User: The target is the KH-like domain of the GTPase Der from Lactobacillus helveticus: QRIQSSVLNDLLLEASKLVPTPMIKGKRLRVYYMTQVSTNPPTFVVFVNDPELMHFSYERFLINQLRQNFDFAGTPIKILPRKRK

The starting binder is a nanobody: EVQLLESGGGEVQPGGSLRLSCAASGFPVREGYMSWYRQAPGKQREWVSTILNNGDTYYAESVKGRFTISRDNAKNTLYLQMSSLRAEDTAVYYCAKYDRRLKITNKIRKSKVYWGQGTLVTVKP

In silico complex, binder last:
């Protein structure tokens, strides 16, 4: 299944209302947008200010939100944080 | 109709503990995405903690290790156990329920948030 980036970015907005992005050592993770780059396995690049701020618990949260909104039953989901230039 | 009623606030000494309750009606708490927020005088409302319908919990950095969110499905109640309280924890605490309706096709629907009326926690100097 391939999901349009506009839908993924609506998901990011709604997810941030449930759990704000993490703050580590005074720096807050900023998530700019998400896009799907592969379908087998489903793989999503998340563009951020600093990939080292992507705490594994927030990554797990995003995976759970993807599973609750889309049918990825039984397949692994990959999140790849990348620095936006 | 969704209703949230907070209780358990009060005055406590630094280092003390309190347990806040949020009695819910109109939905089962086991199915809800629920949060605690707080608002200190003169400040904006601040996120404290979230529990998801699958039981996963998340905390603001300022409260990690001191506060615990939980729920009792039989009593249909959300809790916030607060320990090691500090003066900066003084605030009105709000229970929130996130009404999440999902569309799987082409759009994510915007969620509605329901708020309680709040309960005051005062940590004395």
């Amino acid at each position: 299944q391939r999901i349009q980036s506009s839908v993924l970015n609506d998901l990011l907005l709604e997810a941030s209302k449930l759990v704000p992005t993490p703050m580590i050592k005074g720096k807050r993770l900023r998530v700019y947008y998400m896009t799907q780059v592969s379908t087998n396995p489903p793989t999503f690049v998340v563009f951020v200010n600093d990939p080292e701020l992507m705490h594994f618990s927030y990554e797990r949260f995003l995976i759970n939100q993807l599973r609750q909104n889309f049918d990825f039953a039984g397949t692994p989901i990959k999140i790849l944080p990348r620095k936006r230039k | 109709e969704v209703q949230l009623l907070e209780s358990g606030g009060g005055e406590v000494q630094p280092g003390g503990s309190l347990r806040l309750s949020c009695a819910a009606s109109g939905f089962p708490v086991r199915e809800g995405y629920m949060s605690w927020y707080r608002q200190a005088p003169g400040k904006q409302r601040e996120w404290v903690s979230t529990i998801l319908n699958n039981g996963d919990t998340y905390y603001a950095e300022s409260v990690k290790g001191r506060f615990t969110i939980s729920r009792d499905n039989a009593k249909n109640t959300l809790y916030l156990q607060m320990s090691s309280l500090r003066a900066e924890d003084t605030a009105v605490y709000y229970c929130a329920k996130y009404d999440r309706r999902l569309k799987i096709t082409n759009k994510i629907r915007k969620s509605k948030v329901y708020w309680g009326q709040g309960t005051l926690v005062t940590v004395k100097p």

How does it sit on the target?

Expert: Nothing here is measured in a lab: structures are predicted, and each effect is judged by how a model rates the interface. Numbering is sequential along each chain, not by an antibody scheme.

The binder's Tyr33, Thr50, Tyr98 and Arg100 surround target Leu18. Framework Trp47 rests on the target loop at Val19 and Pro20, while CDR2 covers target Phe61. In CDR3, Ile108 lies along the target helix from Val7 to Glu14.

User: What does Arg101Tyr do in CDR3?

Expert: The candidate ranks level with the start, which remains the working design. Arginine has no stable contact, whereas tyrosine lies against target Leu11, Glu14 and Asn69 and hydrogen-bonds to the helix backbone. Binder Asn53 and Arg100 lose contacts, possibly offsetting that gain.

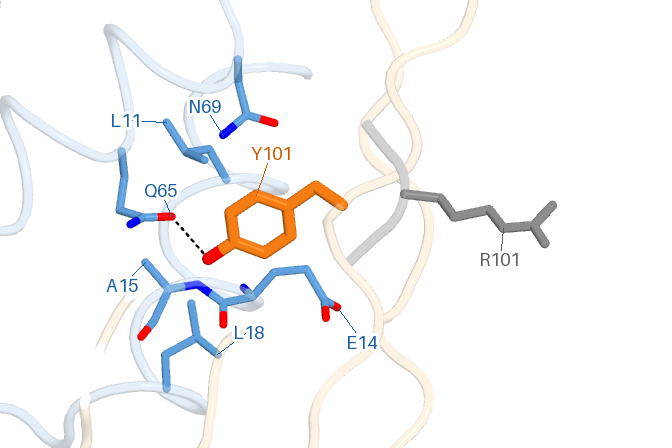
Arg101Tyr, with the old side chain gray, the new one orange, and target residues including Leu11, Glu14 and Asn69 blue. Here and below, any dashes link polar atoms that lie close in one sampled model; the discussion ignores those that don't recur across predictions.

User: And Ser35Phe in CDR1?

Expert: It scores below the start. The ring presses against target Leu18, which serine only grazes, but binder Arg100 loses that leucine and binder Ser111 loses a hydrogen bond to target Glu14. The bulk may disturb the fit.

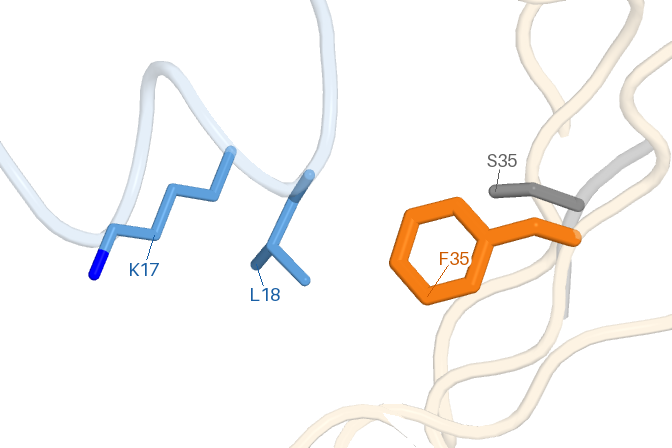
Ser35Phe beside target Lys17 and Leu18.

User: What about Tyr58Lys in CDR2?

Expert: This mutation is predicted to be damaging. Lysine keeps target Val19 and bonds to the backbone of target Ser57, but gives up target Phe61, which probably prefers an aromatic partner.

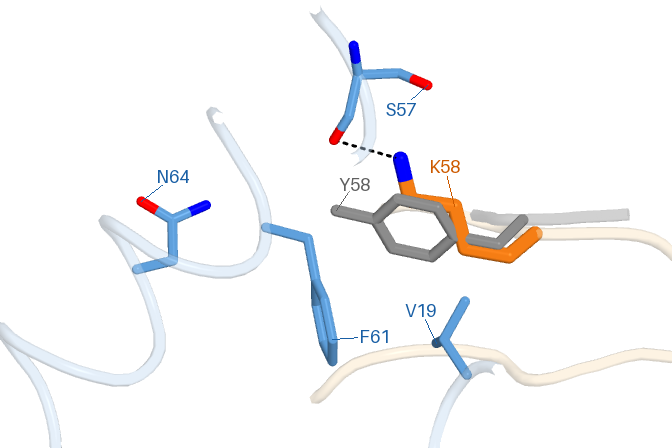
Tyr58Lys with target Val19, Ser57 and Phe61.

User: How do Thr50Gly in CDR2 and Arg100Gly and Arg109Tyr in CDR3 fare together?

Expert: They rank lower. The glycines remove packing and hydrogen bonds to the target's Leu18 backbone and Gln65, and may loosen the loops. Position 109 stays peripheral. No single mutation can be blamed.

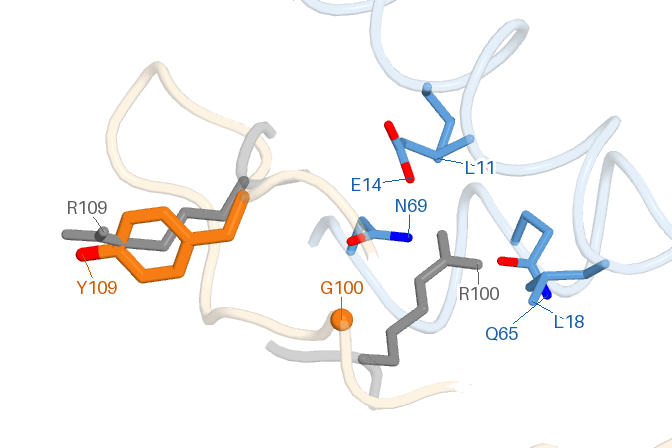
Arg100Gly and Arg109Tyr with target Glu14, Leu18 and Gln65.

User: And Tyr98Gln, Lys103Asp and Ile104Ser, all in CDR3?

Expert: This candidate scores below the start. Glutamine bonds to the backbone of target Glu14 but loses tyrosine's packing against target Lys17. Neither Asp103 nor Ser104 holds the target. Reduced nonpolar contact is a plausible cause.

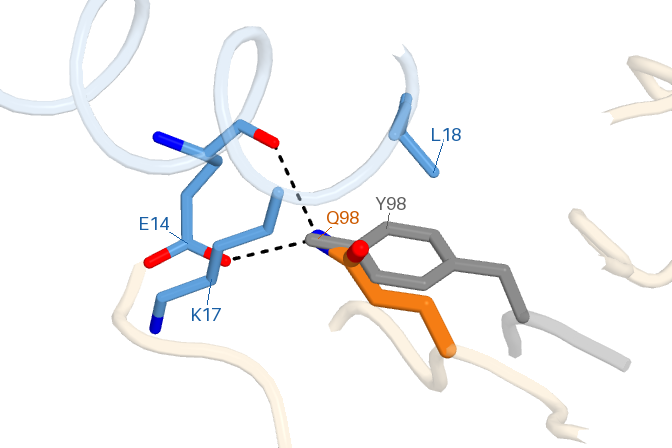
Tyr98Gln with target Glu14, Lys17 and Leu18.

User: What happens with Tyr58Arg?

Expert: It ranks lower. Like lysine, arginine trades target Phe61 for a backbone bond to target Ser57, again suggesting that the ring matters. Binder Asp56 also loses its bond to target Asn64.

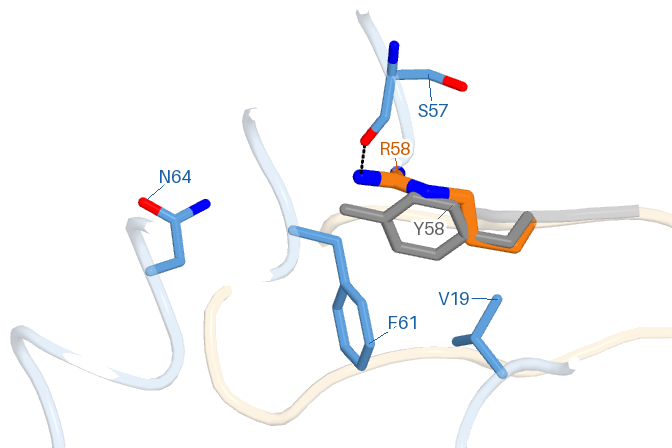
Tyr58Arg with target Ser57, Phe61 and Asn64.

User: What about Tyr33Asp in CDR1, with Arg101Tyr and Leu102Lys in CDR3?

Expert: The combination ranks higher and becomes the working design. Binder Tyr101 settles against target Leu11, Glu14 and Leu18 and hydrogen-bonds to target Gln65. Asp33 keeps target Leu18 without tyrosine's bond to target Gln68, and Lys102 largely releases target Asn69. Arg101Tyr alone makes no clear difference, so the gain seems to need at least one companion mutation.

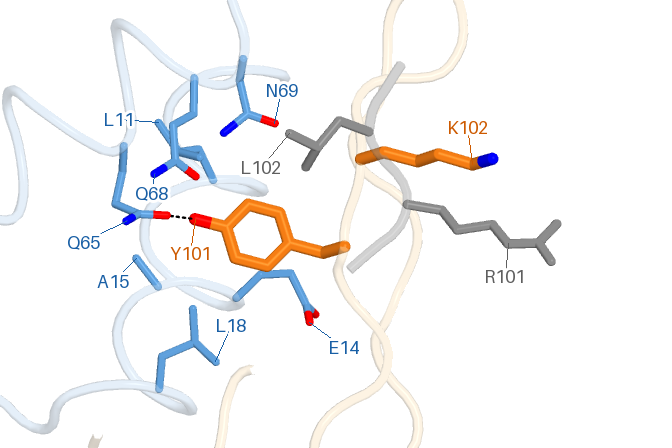
Arg101Tyr and Leu102Lys with target Leu11, Glu14, Gln65 and Asn69.

User: How does Lys103His do?

Expert: It is predicted to be advantageous and is kept. Lysine touches only target Phe70. Histidine also lies against target Asn69 and forms hydrogen bonds with it involving both backbones, which may anchor CDR3.

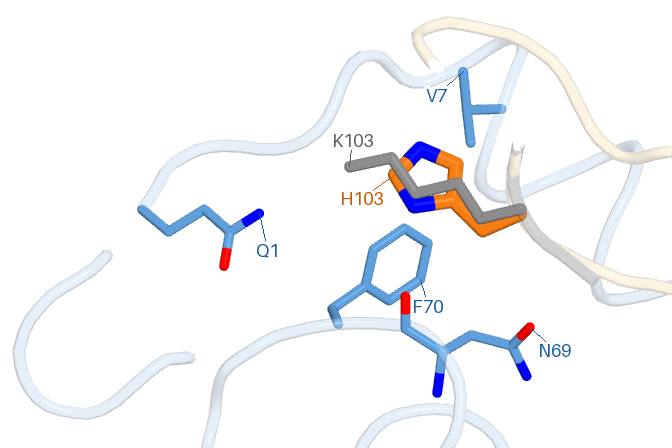
Lys103His with target Val7, Asn69 and Phe70.

User: And Tyr98Trp, Arg100Pro and His103Lys?

Expert: Together they score about the same and are not adopted. Tryptophan preserves packing against target Lys17 and Leu18, but hydrogen bonds to target Lys17, Gln68 and Asn69 disappear. The contacts don't explain why this costs so little.

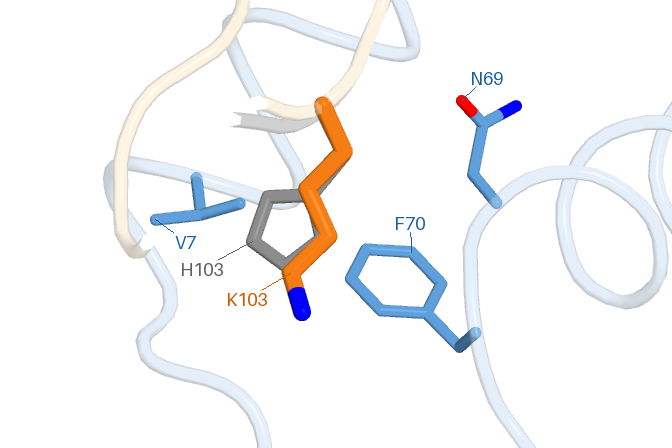
His103Lys with target Val7, Asn69 and Phe70.

User: What about Tyr98Leu, His103Tyr and Asn106Val in CDR3?

Expert: The candidate scores below the working design. Leu98 and Tyr103 still pack, but lose hydrogen bonds to target Lys17 and Asn69 respectively, while Val106 only brushes target Val7. The previous candidate tolerates losing those bonds, so the cause is uncertain.

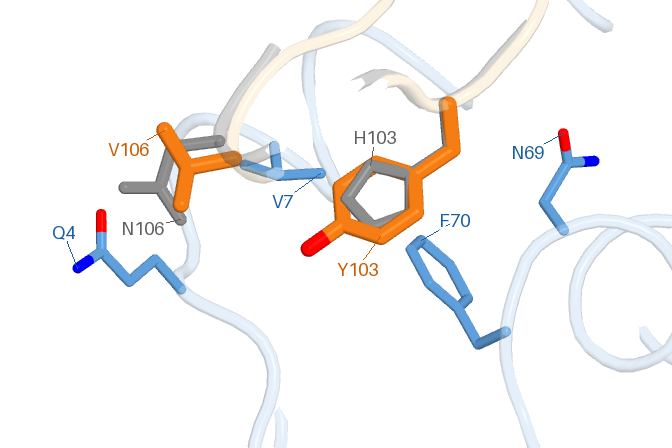
His103Tyr and Asn106Val with target Val7, Asn69 and Phe70.

User: What does Ser35Val do?

Expert: It scores above the working design and is carried forward. Valine, like serine, only grazes target Leu18, and binder Tyr98 and Arg100 each lose a hydrogen bond, so the contacts don't account for the gain. A small nonpolar group may fit where phenylalanine is too large.

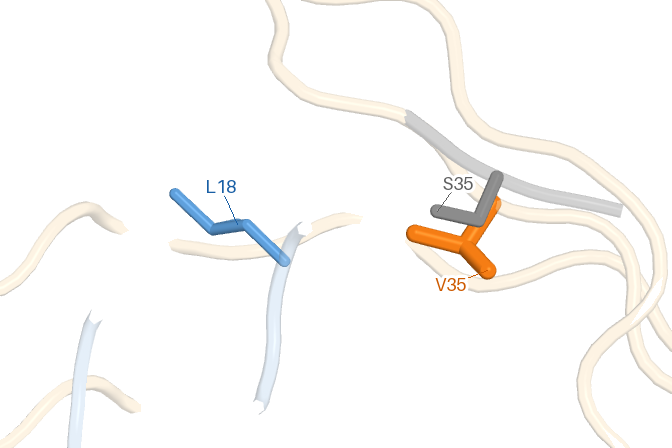
Ser35Val beside target Leu18.

User: And Tyr101His?

Expert: That is predicted to be damaging. Tyrosine now spans target Leu11, Glu14, Ala15 and Asn69 and bonds to target Gln65, whereas histidine holds none of them. The smaller, more polar ring seems unable to bridge the helices.

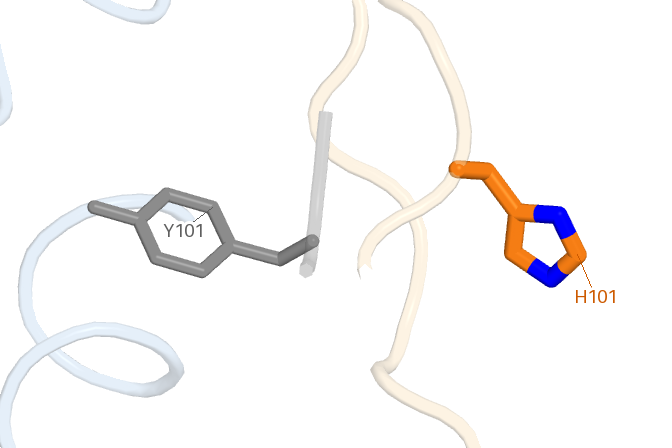
Tyr101His, with the old binder laid onto the new pose and no target residue close enough to draw.

User: How about Ile108Leu?

Expert: It is predicted to be tolerated, but isoleucine stays. Leucine keeps target Asp10 and Leu11 and exchanges target Val7 for Glu14, suggesting that either aliphatic shape serves.

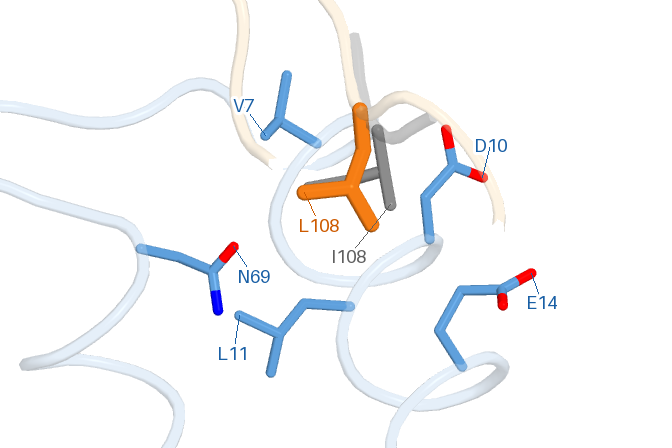
Ile108Leu with target Val7, Asp10, Leu11 and Glu14.

User: What of Asp33Tyr, Tyr98Trp and Tyr101Leu?

Expert: This set ranks lower. Tyr33 adds bonds to target Gln65 and Gln68, and Trp98 packs much as tyrosine does. Leu101, however, retains only target Glu14 and Ala15, and binder Ser111 loses a bond to target Glu14. These losses may outweigh the gains.

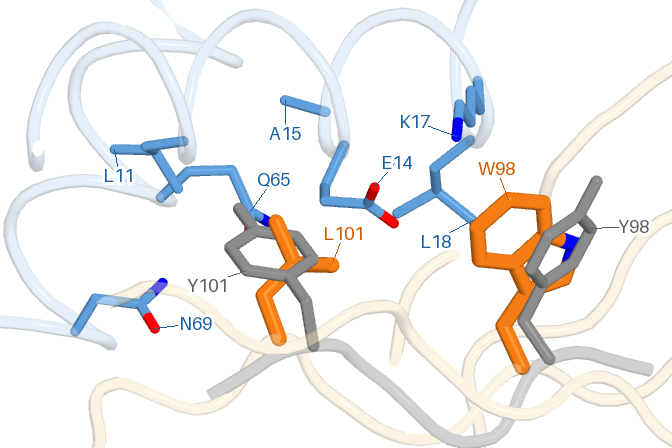
Tyr101Leu and Tyr98Trp with target Glu14, Ala15, Lys17 and Leu18.

User: And Asp56Glu in CDR2?

Expert: The ranking is essentially unchanged, so aspartate remains. Both acids form a salt bridge with target Arg60, and glutamate's extra bond to target Asn64 brings no evident benefit.

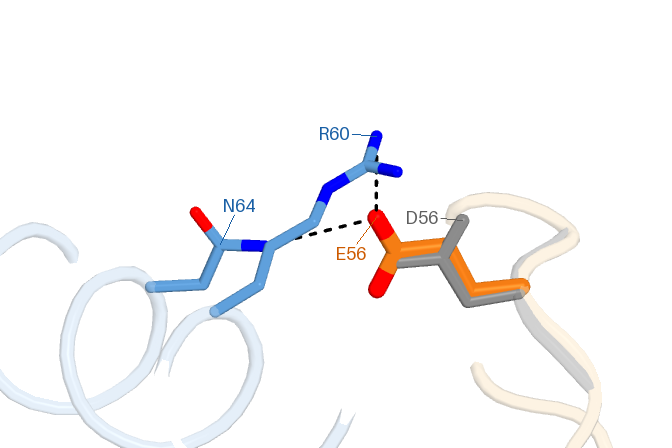
Asp56Glu with target Arg60 and Asn64.

User: What does Lys110Pro do in CDR3?

Expert: It scores on a par with the working design and is not kept. Proline gives up most of lysine's contact with target Glu14, which appears dispensable, though binder Arg100 also regains a bond to target Gln68.

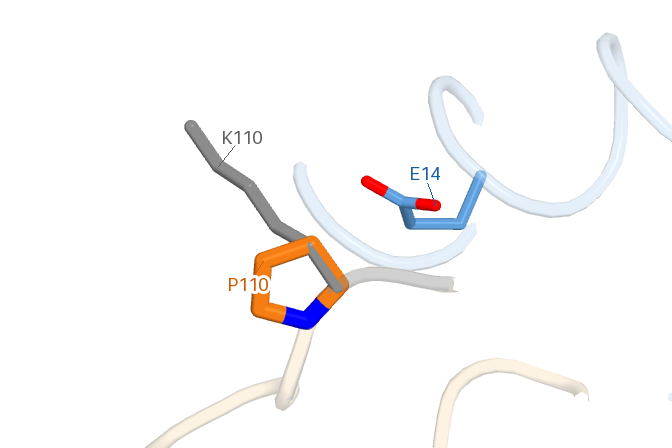
Lys110Pro beside target Glu14.

User: And Tyr101Leu alone?

Expert: It ranks lower. Of tyrosine's partners, leucine keeps only target Glu14, and binder His103 loses its bond to the backbone of target Asn69. Leucine probably falls short because it lacks tyrosine's reach and hydroxyl.

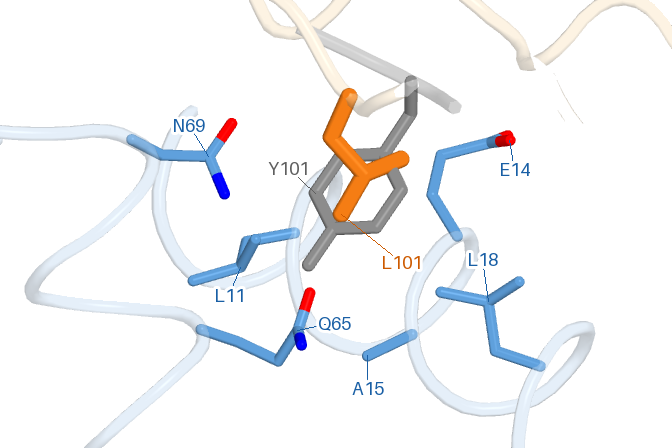
Tyr101Leu with target Leu11, Glu14, Gln65 and Asn69.

User: Which design comes out best overall?

Expert: The one carrying Tyr33Asp, Ser35Val, Arg101Tyr, Leu102Lys and Lys103His, which ranks far above the start and has a confidently predicted interface: EVQLLESGGGEVQPGGSLRLSCAASGFPVREGDMVWYRQAPGKQREWVSTILNNGDTYYAESVKGRFTISRDNAKNTLYLQMSSLRAEDTAVYYCAKYDRYKHITNKIRKSKVYWGQGTLVTVKP

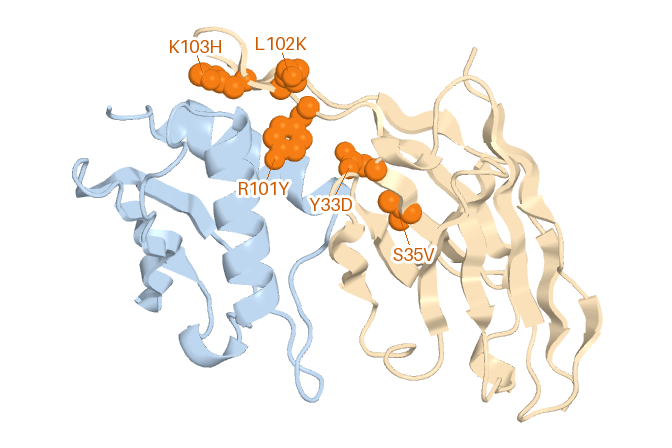
The final complex, with the target pale blue, the binder pale orange, and side chains that differ from the start as orange spheres.

User: So what does this target want from a binder?

Expert: The predictions favor enclosing target Leu18 and Val19 with binder Asp33, Thr50, Leu52, Tyr58 and Tyr98, with a small valine nearby at 35. An aromatic ring at 58 also covers target Phe61, and either acid at 56 pairs with target Arg60. In CDR3, in this setting, they favor tyrosine at 101 bridging the helices, histidine at 103 against target Asn69 and Phe70, and isoleucine or leucine at 108 against target Leu11.

They disfavor phenylalanine at 35, lysine or arginine at 58, and histidine or leucine at 101. Glycines at 50 and 100 and nonaromatic residues at 98 also look unfavorable, though that evidence comes only from combined mutations.